Client: This site mixes exposed hydrocarbon and aromatic side chains with several arginines. How does a binder cover the oily surface while accommodating the charges beside it? The target is the UPF0102 protein ENQ74_14590 from Terriglobia, possibly just one domain of it, and the design is a 78-residue minibinder.

Target: MGRDAEDAAHRFLQSKGMRIVARNYRTRTGAAEVDLVAMDGSTLVFVEVKSRATSEFGAPDRAIDDAKRRKVLYGAIDFLHRCPQRPAGGIRFDVVSIVAGERPEIVHFRNAFRAEEQALGGRNGNAR

Starting binder: DDDDDELEEMIKEVAEIKKDLLAKAATDNDDDFKEYIEEIFDLMLALIKLVKDDKKKLKKIYKHFKKILKEIMKKFKK

Structure prediction before any mutation:
């Protein structure tokens, strides 16, 4: 499924100097799952790993829909609460996209999304 | 209407607890805890807003948040 992709993402992030502190982190309710949790210096990073067939390159980090964002946010909250690792440099949400093939292609999107969704007009009663 | 009022009350409750915890962090000069509070509460508010249209999911998540908030309050105040 995605084990080879997660392994590749794990090794890739380590090669960039990040420390993997958790893998397949799940909440006790099962409401959330975070593929990788890492430290990048003093920044705590929650990583979504995506794998796709060889065809389209450079898929945007906007592939993270609301359902996926919800699961990662919940996981981040649970991780921060339950784990002693406190992020002096704050938190970040990244995506690692892996194109399958005999030589996998890895694209790392730093700050691929924010916790807060910035929607104009649709959710704000202030209209205009 | 009643749904908007409940959501507003949830957001207000989280914000008030955050304010109290930040005040205690400042009193204790605990910058690490201050950053922790800022991050976790911003995430909680973002998640509440993200799921606001699914009332069952919102209530379930918020009930869990209240449990987390009580635990944070105990650790931080004493």
């Amino acid at each position: 499924m995605g084990r080879d992709a997660e392994d590749a993402a794990h090794r890739f992030l380590q090669s960039k100097g990040m420390r993997i502190v958790a893998r397949n982190y799940r909440t006790r309710t099962g409401a959330a799952e975070v593929d990788l949790v890492a430290m990048d210096g003093s920044t705590l990073v929650f990583v979504e790993v995506k794998s796709r067939a060889t065809s389209e390159f450079g898929a945007p980090d906007r592939a993270i829909d609301d359902a996926k964002r919800r699961k990662v946010l919940y996981g981040a909250i649970d991780f921060l609460h339950r784990c002693p690792q406190r992020p002096a440099g704050g938190i970040r949400f990244d995506v690692v996209s892996i194109v399958a093939g005999e030589r996998p292609e890895i694209v790392h999107f730093r700050n691929a999304f924010r916790a807060e969704e910035q929607a104009l007009g649709g959710r704000n009663g202030n209209a205009r | 209407d009643d749904d908007d009022d409940e959501l507003e009350e949830m957001i207000k409750e989280v914000a008030e607890i955050k304010k109290d915890l930040l005040a205690k962090a400042a009193t204790d000069n605990d910058d690490d805890f201050k950053e922790y509070i800022e991050e976790i509460f911003d995430l909680m508010l973002a998640l509440i807003k993200l799921v606001k249209d699914d009332k069952k999911k919102l209530k379930k998540i918020y009930k869990h948040f209240k449990k987390i908030l009580k635990e944070i309050m105990k650790k931080f105040k004493k």

Consultant: The structures and outcomes here are all computed, not measured. The binder's second helix lays Ile40, Leu43, Ala46, Leu47 and Leu50 along the site, while its third helix meets target Arg70, Tyr74, Ile77 and His81. Each trial edits the best binder so far, the baseline, and is compared with it.

Client: Does predicted binding survive Leu43Gly intact?

Consultant: No, it weakens sharply. Binder Leu43 nestles against target Ala76, Ile77, Ile91 and Phe93, a hydrophobic patch where helix meets strand. With glycine, the binder cannot be placed reliably. Removing the side chain probably leaves a cavity, and glycine may also loosen the helix.

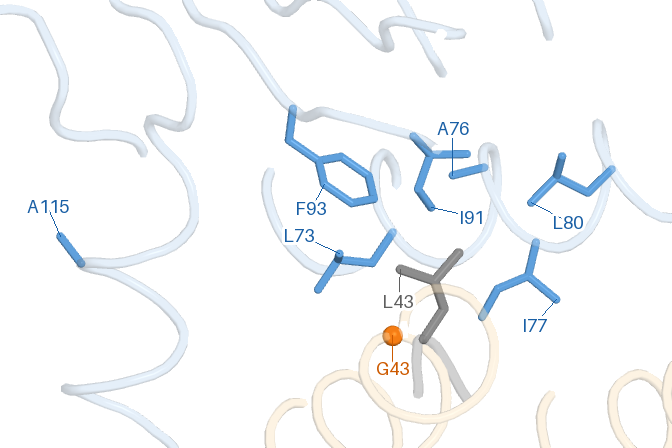
Leu43Gly near target Ala76, Ile77, Ile91 and Phe93, with the old side chain gray, the new residue orange and the target blue. In every panel, a dashed line is a polar contact in that particular model; only those that persist from model to model count as bonds in the text.

Client: Before I order Asp32Ser/Lys52Glu/Lys57Gln/Lys75Ile, is it expected to hurt binding?

Consultant: Yes, predicted binding suffers badly. In the baseline, binder Asp32 touches target Arg86 and binder Lys57 touches target Arg70, while the other edited residues make little or no contact. The variant has no dependable binding arrangement, and those contacts do not reveal which edit is responsible.

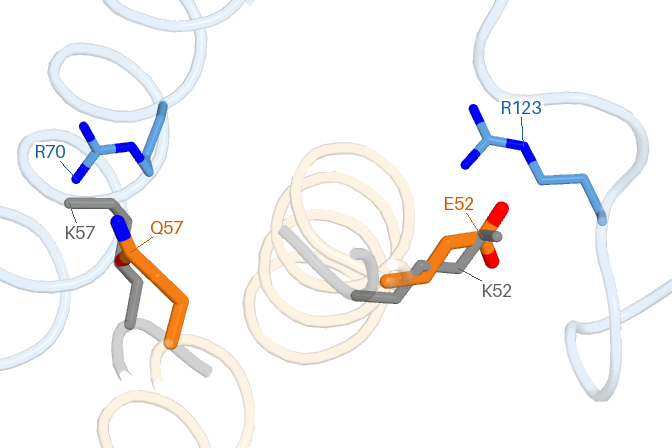
Lys57Gln and Lys52Glu with target Arg70 and Arg123.

Client: Does Leu43Tyr retain less predicted affinity than the baseline?

Consultant: Yes, it retains less. Tyrosine keeps leucine's partners and also reaches target Leu73, Leu80 and Ala115. Binder Glu39 gains a salt bridge to target Arg86, but binder Ala46 loses target Ala115. Touching more need not mean fitting better: the bulky ring and polar hydroxyl may sit awkwardly in this patch.

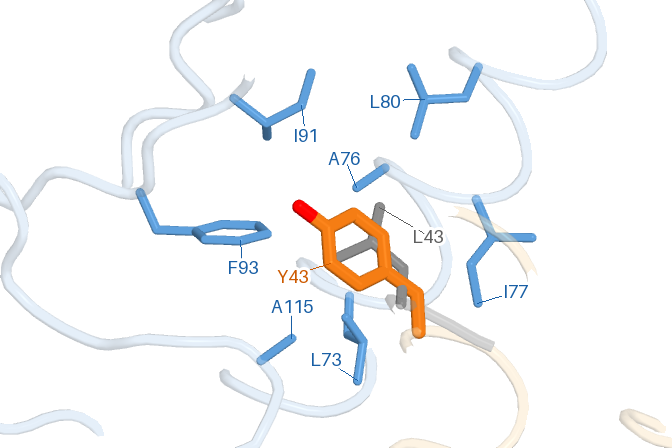
Leu43Tyr among target Leu73, Ile77, Leu80, Ile91 and Phe93.

Client: Judge Phe65Met: does modelled binding drop?

Consultant: No, it holds steady. Binder Phe65, on the third helix, rests against target Ile77, which methionine only grazes. Close aromatic contact seems dispensable here, at least with another hydrophobic residue in its place. Without a gain, the starting design remains the baseline.

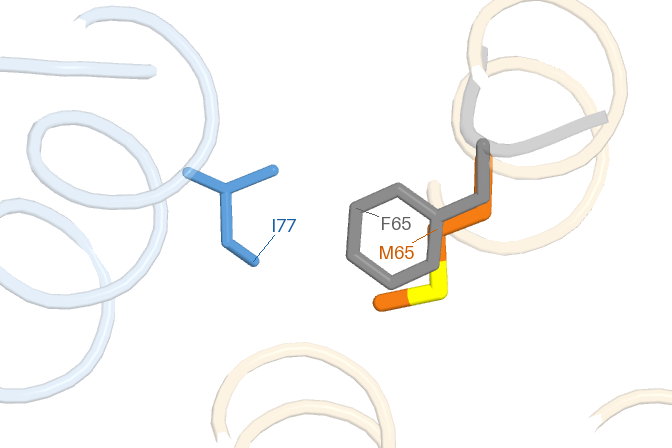
Phe65Met beside target Ile77.

Client: Is binding predicted to survive Glu35Lys?

Consultant: Yes, and the prediction improves. Glutamate on the binder's second helix skims target Pro87 and Ala88; lysine does likewise and brushes target Gly90. Binder Tyr36 gains contact with target Arg86, although binder Lys67 comes near the similarly charged target Arg28. Lysine forms no salt bridge, so the benefit may be indirect. Glu35Lys joins the baseline.

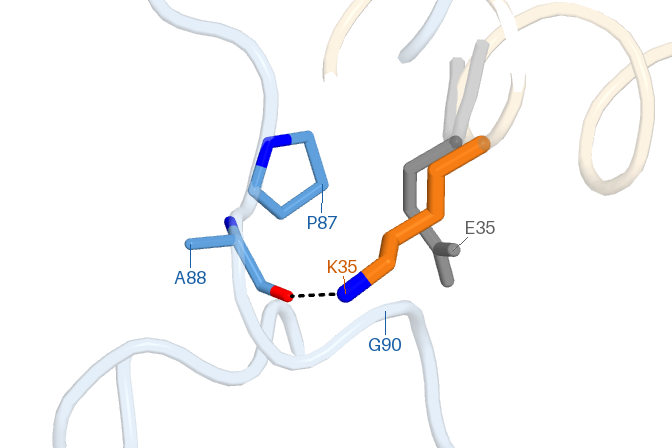
Glu35Lys beside target Pro87, Ala88 and Gly90.

Client: Before Asp30Gln/Ala46Glu/Ile68Lys/Ile72Gln goes on the order sheet, does it hurt predicted binding?

Consultant: Yes, it suffers. Binder Ala46 touches target Ala115, whereas glutamate meets target Leu73 and forms salt bridges with target Arg69 and Arg114. Binder Lys68 still touches target His81, and the other edited positions remain marginal. However, binder Leu43 loses target Ala76, and binder Leu47 loses target Leu73. Disturbed hydrophobic packing may outweigh the new charge pairs, though no edit is isolated.

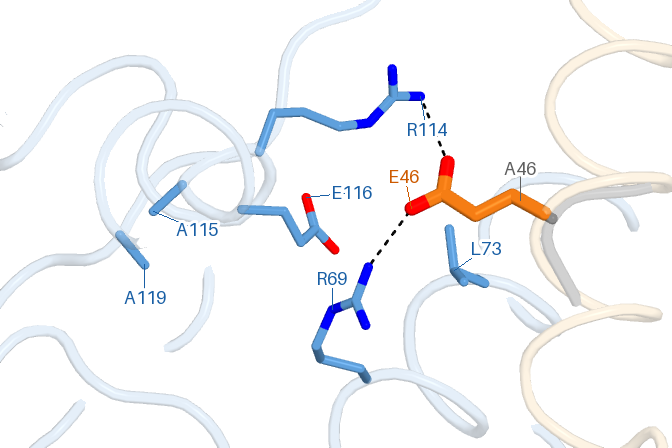
Ala46Glu with target Arg69, Leu73, Arg114 and Ala115.

Client: Does Leu47Tyr/Lys52Glu/Lys57Arg/Phe65Arg retain less computed affinity than the baseline?

Consultant: Yes, far less, and no reliable complex emerges. Binder Leu47 ordinarily lies against target Arg70, Leu73, Tyr74 and Ile77, and binder Phe65 shares that isoleucine. A larger polar ring and a charged arginine plausibly disrupt this hydrophobic cluster, but the lysine replacements may also contribute.

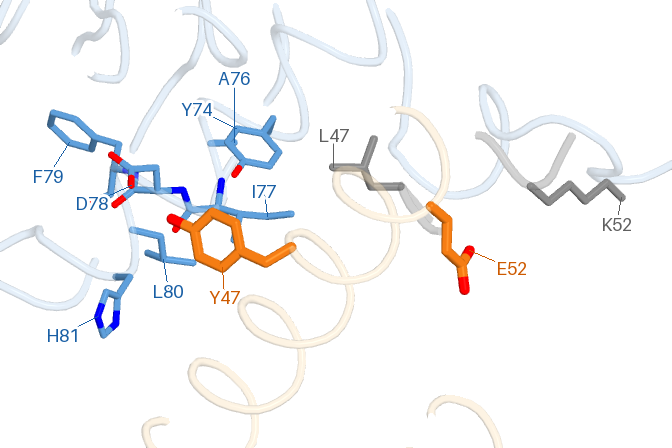
Leu47Tyr and Lys52Glu, superimposed on the baseline pose, with target Tyr74, Ile77 and His81.

Client: What is the verdict on Lys57Glu: does predicted binding fall?

Consultant: No, it stays level. Binder Lys57, on the third helix, puts a positive charge close to target Arg70. Glutamate removes that potential repulsion but finds no lasting partner, and binder Ile40 loses target Ile77. Reversing a charge does not guarantee a salt bridge. The baseline keeps lysine.

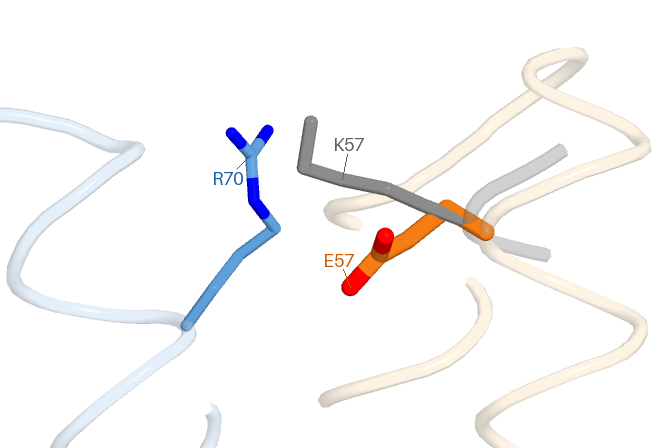
Lys57Glu near target Arg70.

Client: Does modelled binding come through Asn29Gly/Asp42Ile/His64Glu/Glu71Asp intact?

Consultant: Yes, and it improves. On the binder's second helix, Asp42 has no regular partner, whereas isoleucine lies against target Ala115 and Glu116. Binder Ala46 also gains target Leu73, Gln118 and Ala119. On the third helix, Glu64 gives up histidine's hydrogen bond to target Tyr74, while Asp71 preserves the one to target His81. Binder loop position 29 stays out of contact. Broader nonpolar coverage from Ile42 is a plausible explanation, but the credit belongs to the group, and all four edits enter the baseline.

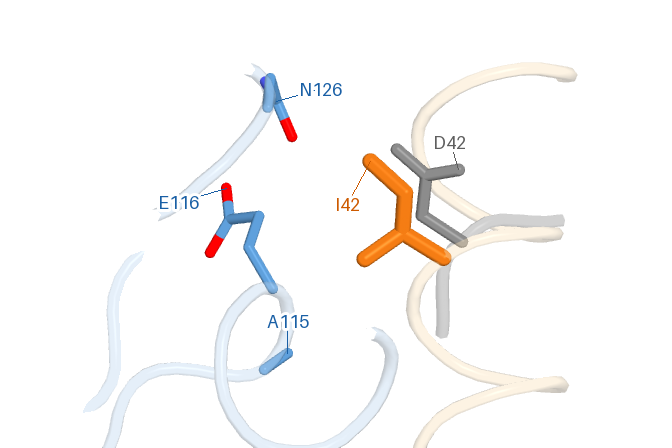
Asp42Ile with target Ala115, Glu116 and Asn126.

Client: If I order Lys57Glu on this new baseline, should I expect it to hurt binding?

Consultant: No, it is predicted to be essentially neutral. Glutamate only brushes target Arg70, where lysine makes fuller contact, and binder Phe65 picks up target Tyr74. Again no salt bridge forms, and the edit is left behind.

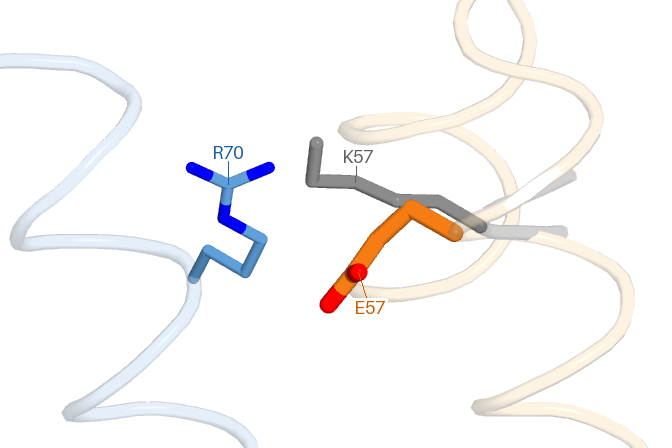
Lys57Glu alongside target Arg70.

Client: Does Glu39Gln leave less predicted affinity than the baseline has?

Consultant: No, about the same. This second-helix position trades contact with target Gly90 for target Ile91. Its negative charge appears unnecessary, but removing it brings no advantage, so glutamate stays.

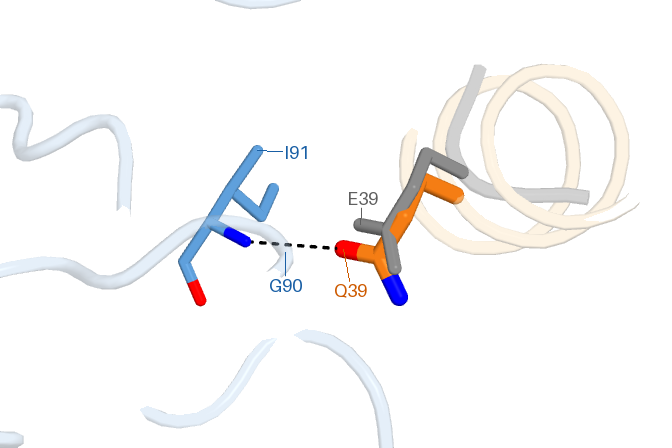
Glu39Gln beside target Gly90 and Ile91.

Client: Judge Phe33Tyr/Leu43Met/Ala46Phe/Leu47Val: does computed binding drop?

Consultant: Yes, steeply. Binder Tyr33 makes firmer contact with target Arg86, but the middle of the helix is rearranged. Binder Met43 gains target Leu73 and loses target Phe93. Binder Val47 keeps target Leu73 but lets go of target Arg70 and Tyr74. Binder Phe46 exchanges target Ala119 for Arg69, and binder Lys49 loses its hydrogen bond to that alanine's backbone. The central replacements are all hydrophobic, which suggests that shape matters too, although their effects cannot be separated.

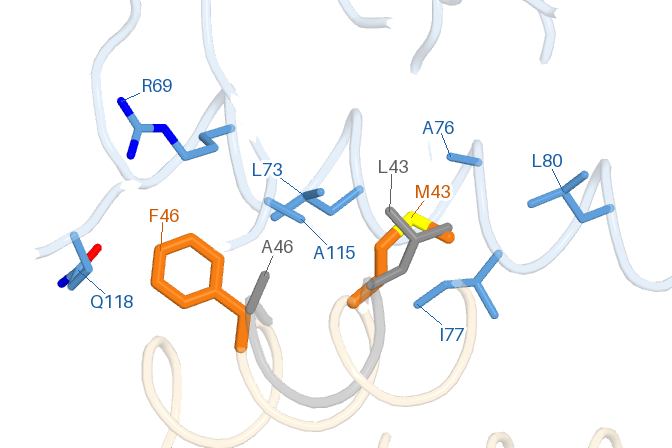
Leu43Met and Ala46Phe with target Arg69, Leu73, Ile77 and Ala115.

Client: Does predicted binding withstand Lys57Gln?

Consultant: Yes, it is intact. Glutamine keeps the contact with target Arg70 without the like charge, yet gains nothing, so the baseline stands. That repulsion apparently costs little. This also hints that Lys57Gln alone does not explain the earlier loss in the group containing it, though the baseline differs.

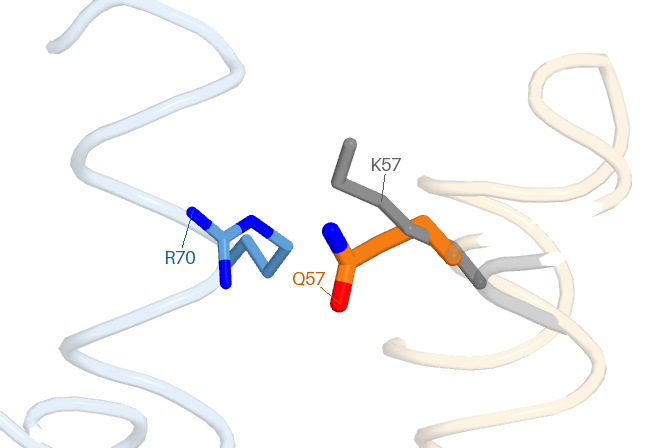
Lys57Gln next to target Arg70.

Client: Before I order Glu39Gln/Leu43Phe/Ala46Gln/Leu50Met, does it harm modelled binding?

Consultant: Yes, severely. Binder Phe43 adds target Leu73 and Leu80 to leucine's partners, but binder Gln46 loses target Gln118 and Ala119, and binder Met50 loses target Asp66 and Gln118. Binder Ile42 parts from target Ala115, and binder Lys49 again loses its hydrogen bond. Since Glu39Gln is neutral alone, suspicion falls on the others, whose bulk or reach may unseat the helix.

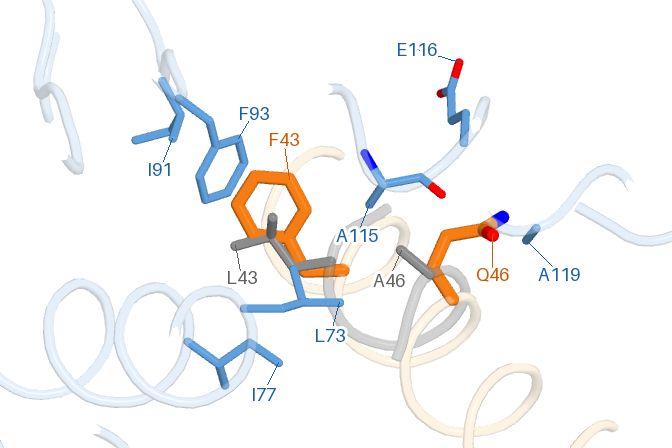
Leu43Phe and Ala46Gln with target Leu73, Phe93, Ala115 and Ala119.

Client: Is Phe33Glu/Lys35His/Ile40Leu/Asp71Asn expected to retain less affinity than the baseline?

Consultant: Yes, predicted affinity is lower. Binder Glu33 forms a salt bridge with target Arg86, which phenylalanine only grazes. Binder His35 remains peripheral, and binder Leu40 keeps target Ile77. Binder Asn71, however, loses aspartate's hydrogen bond to target His81. That loss may matter, but it is not tested alone.

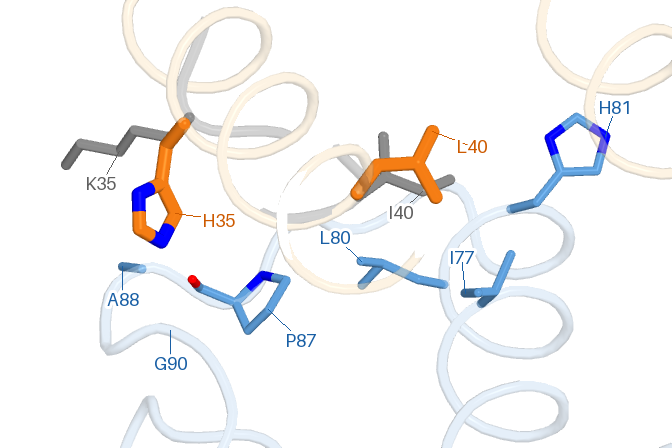
Ile40Leu and Lys35His with target Ile77, Leu80, Pro87 and Ala88.

Client: Assess Ile72His: does predicted binding decline?

Consultant: Yes, it declines. Either residue at this third-helix position only skims target His81, but with histidine, neighbouring binder Asp71 sits less snugly against that ring. Isoleucine may support the local helix arrangement, so even a marginal contact can be costly to edit.

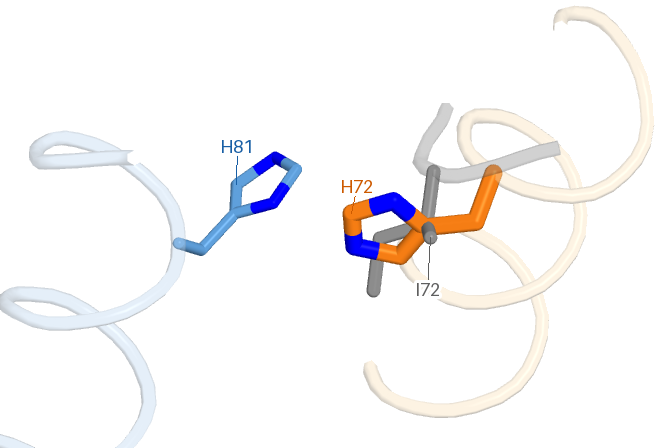
Ile72His near target His81.

Client: Does computed binding survive Leu43Ala/Ala46Val/Leu50Ile/Asp71Val?

Consultant: No, it weakens drastically, leaving the binder's placement uncertain. Alanine is probably too short to replace binder Leu43 against target Ile91 and Phe93, and valine cannot reproduce binder Asp71's hydrogen bond to target His81. Valine and isoleucine also branch near the backbone, which can crowd a helix. Any of these could contribute.

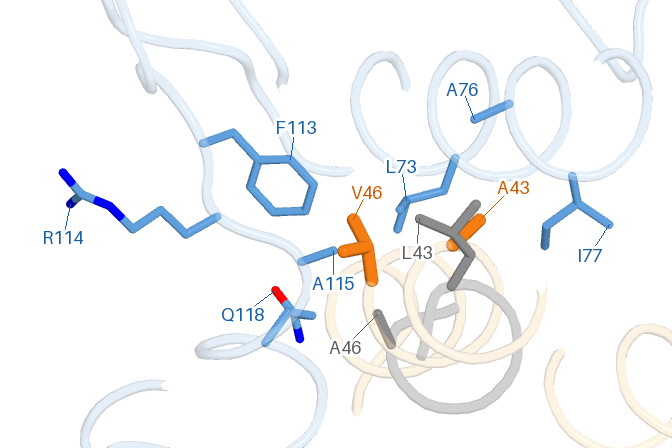
Ala46Val and Leu43Ala, superimposed on the baseline pose, with target Leu73, Ile77 and Ala115.

Client: Before I list Glu39Leu/Ile40His/Met44Phe/Ala46Val for ordering, is it predicted to hurt binding?

Consultant: Yes, the prediction worsens. Binder Leu39 adds target Ile91, binder Val46 adds target Phe113, and new hydrogen bonds reach the target backbone. But binder His40 leaves target Ile77 for Leu80, and binder Phe44 only grazes that isoleucine, which methionine covers. Binder Val51 and Lys57 also lose target Arg70. The additions seem not to compensate for the displaced packing.

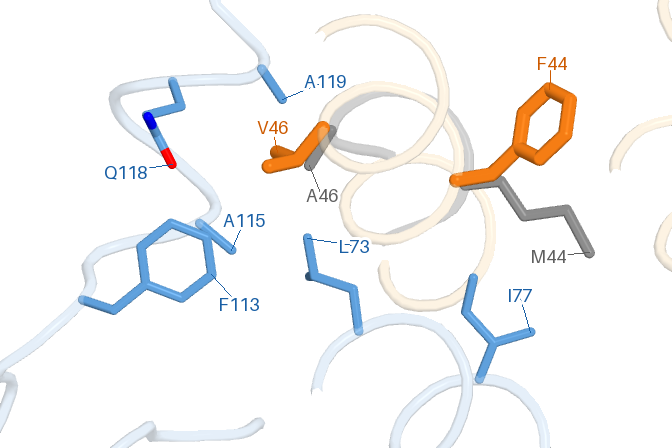
Ala46Val and Met44Phe with target Leu73, Ile77, Phe113 and Ala115.

Client: Does Ile48Leu retain less modelled affinity than the baseline?

Consultant: No, much the same. Neither side chain at this second-helix position consistently meets the target, and their chemistry is similar. The edit is not kept.

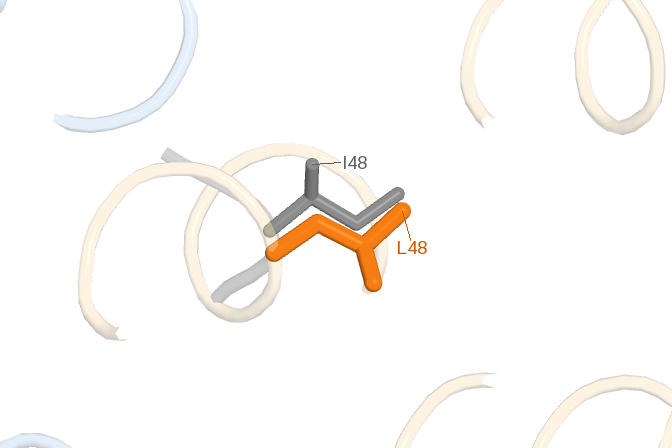
Ile48Leu, with no target residue close enough to draw.

Client: Which design is best overall?

Consultant: The one carrying Asn29Gly/Glu35Lys/Asp42Ile/His64Glu/Glu71Asp. Its predicted binding is far better than the starting design's, and its interface is modelled with confidence.

Final binder: DDDDDELEEMIKEVAEIKKDLLAKAATDGDDDFKKYIEEIFILMLALIKLVKDDKKKLKKIYKEFKKILKDIMKKFKK

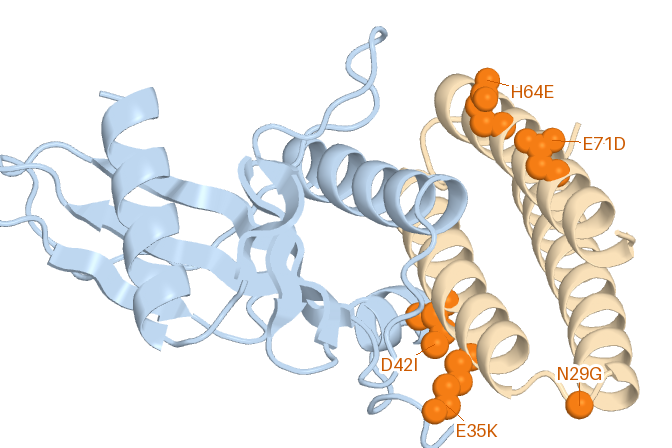
The whole final complex, with the target pale blue, the binder pale orange and side chains that differ from the start as orange spheres.

Client: So what does this target want from a binder?

Consultant: The predictions favor a closely fitted hydrophobic helix face over target Leu73, Ala76, Ile77, Ile91 and Phe93. Leucine at binder position 43 has the clearest support, since both glycine and tyrosine do worse. Grouped edits suggest keeping the binder's Ala46 small, leucines at 47 and 50, and nonpolar Ile40 and Met44 against target Ile77.

Around that core, they favor binder Lys35 and Ile72 and, less certainly, Ile42 against target Ala115, Lys49 bonding to the backbone of target Ala119, and an acidic residue at 71 bonding to target His81. The binder tolerates glutamine at 39, glutamine or glutamate at 57, and methionine at 65. The predictions argue against hollowing out or overfilling the core, and against giving up established contacts to gain salt bridges with the surrounding arginines.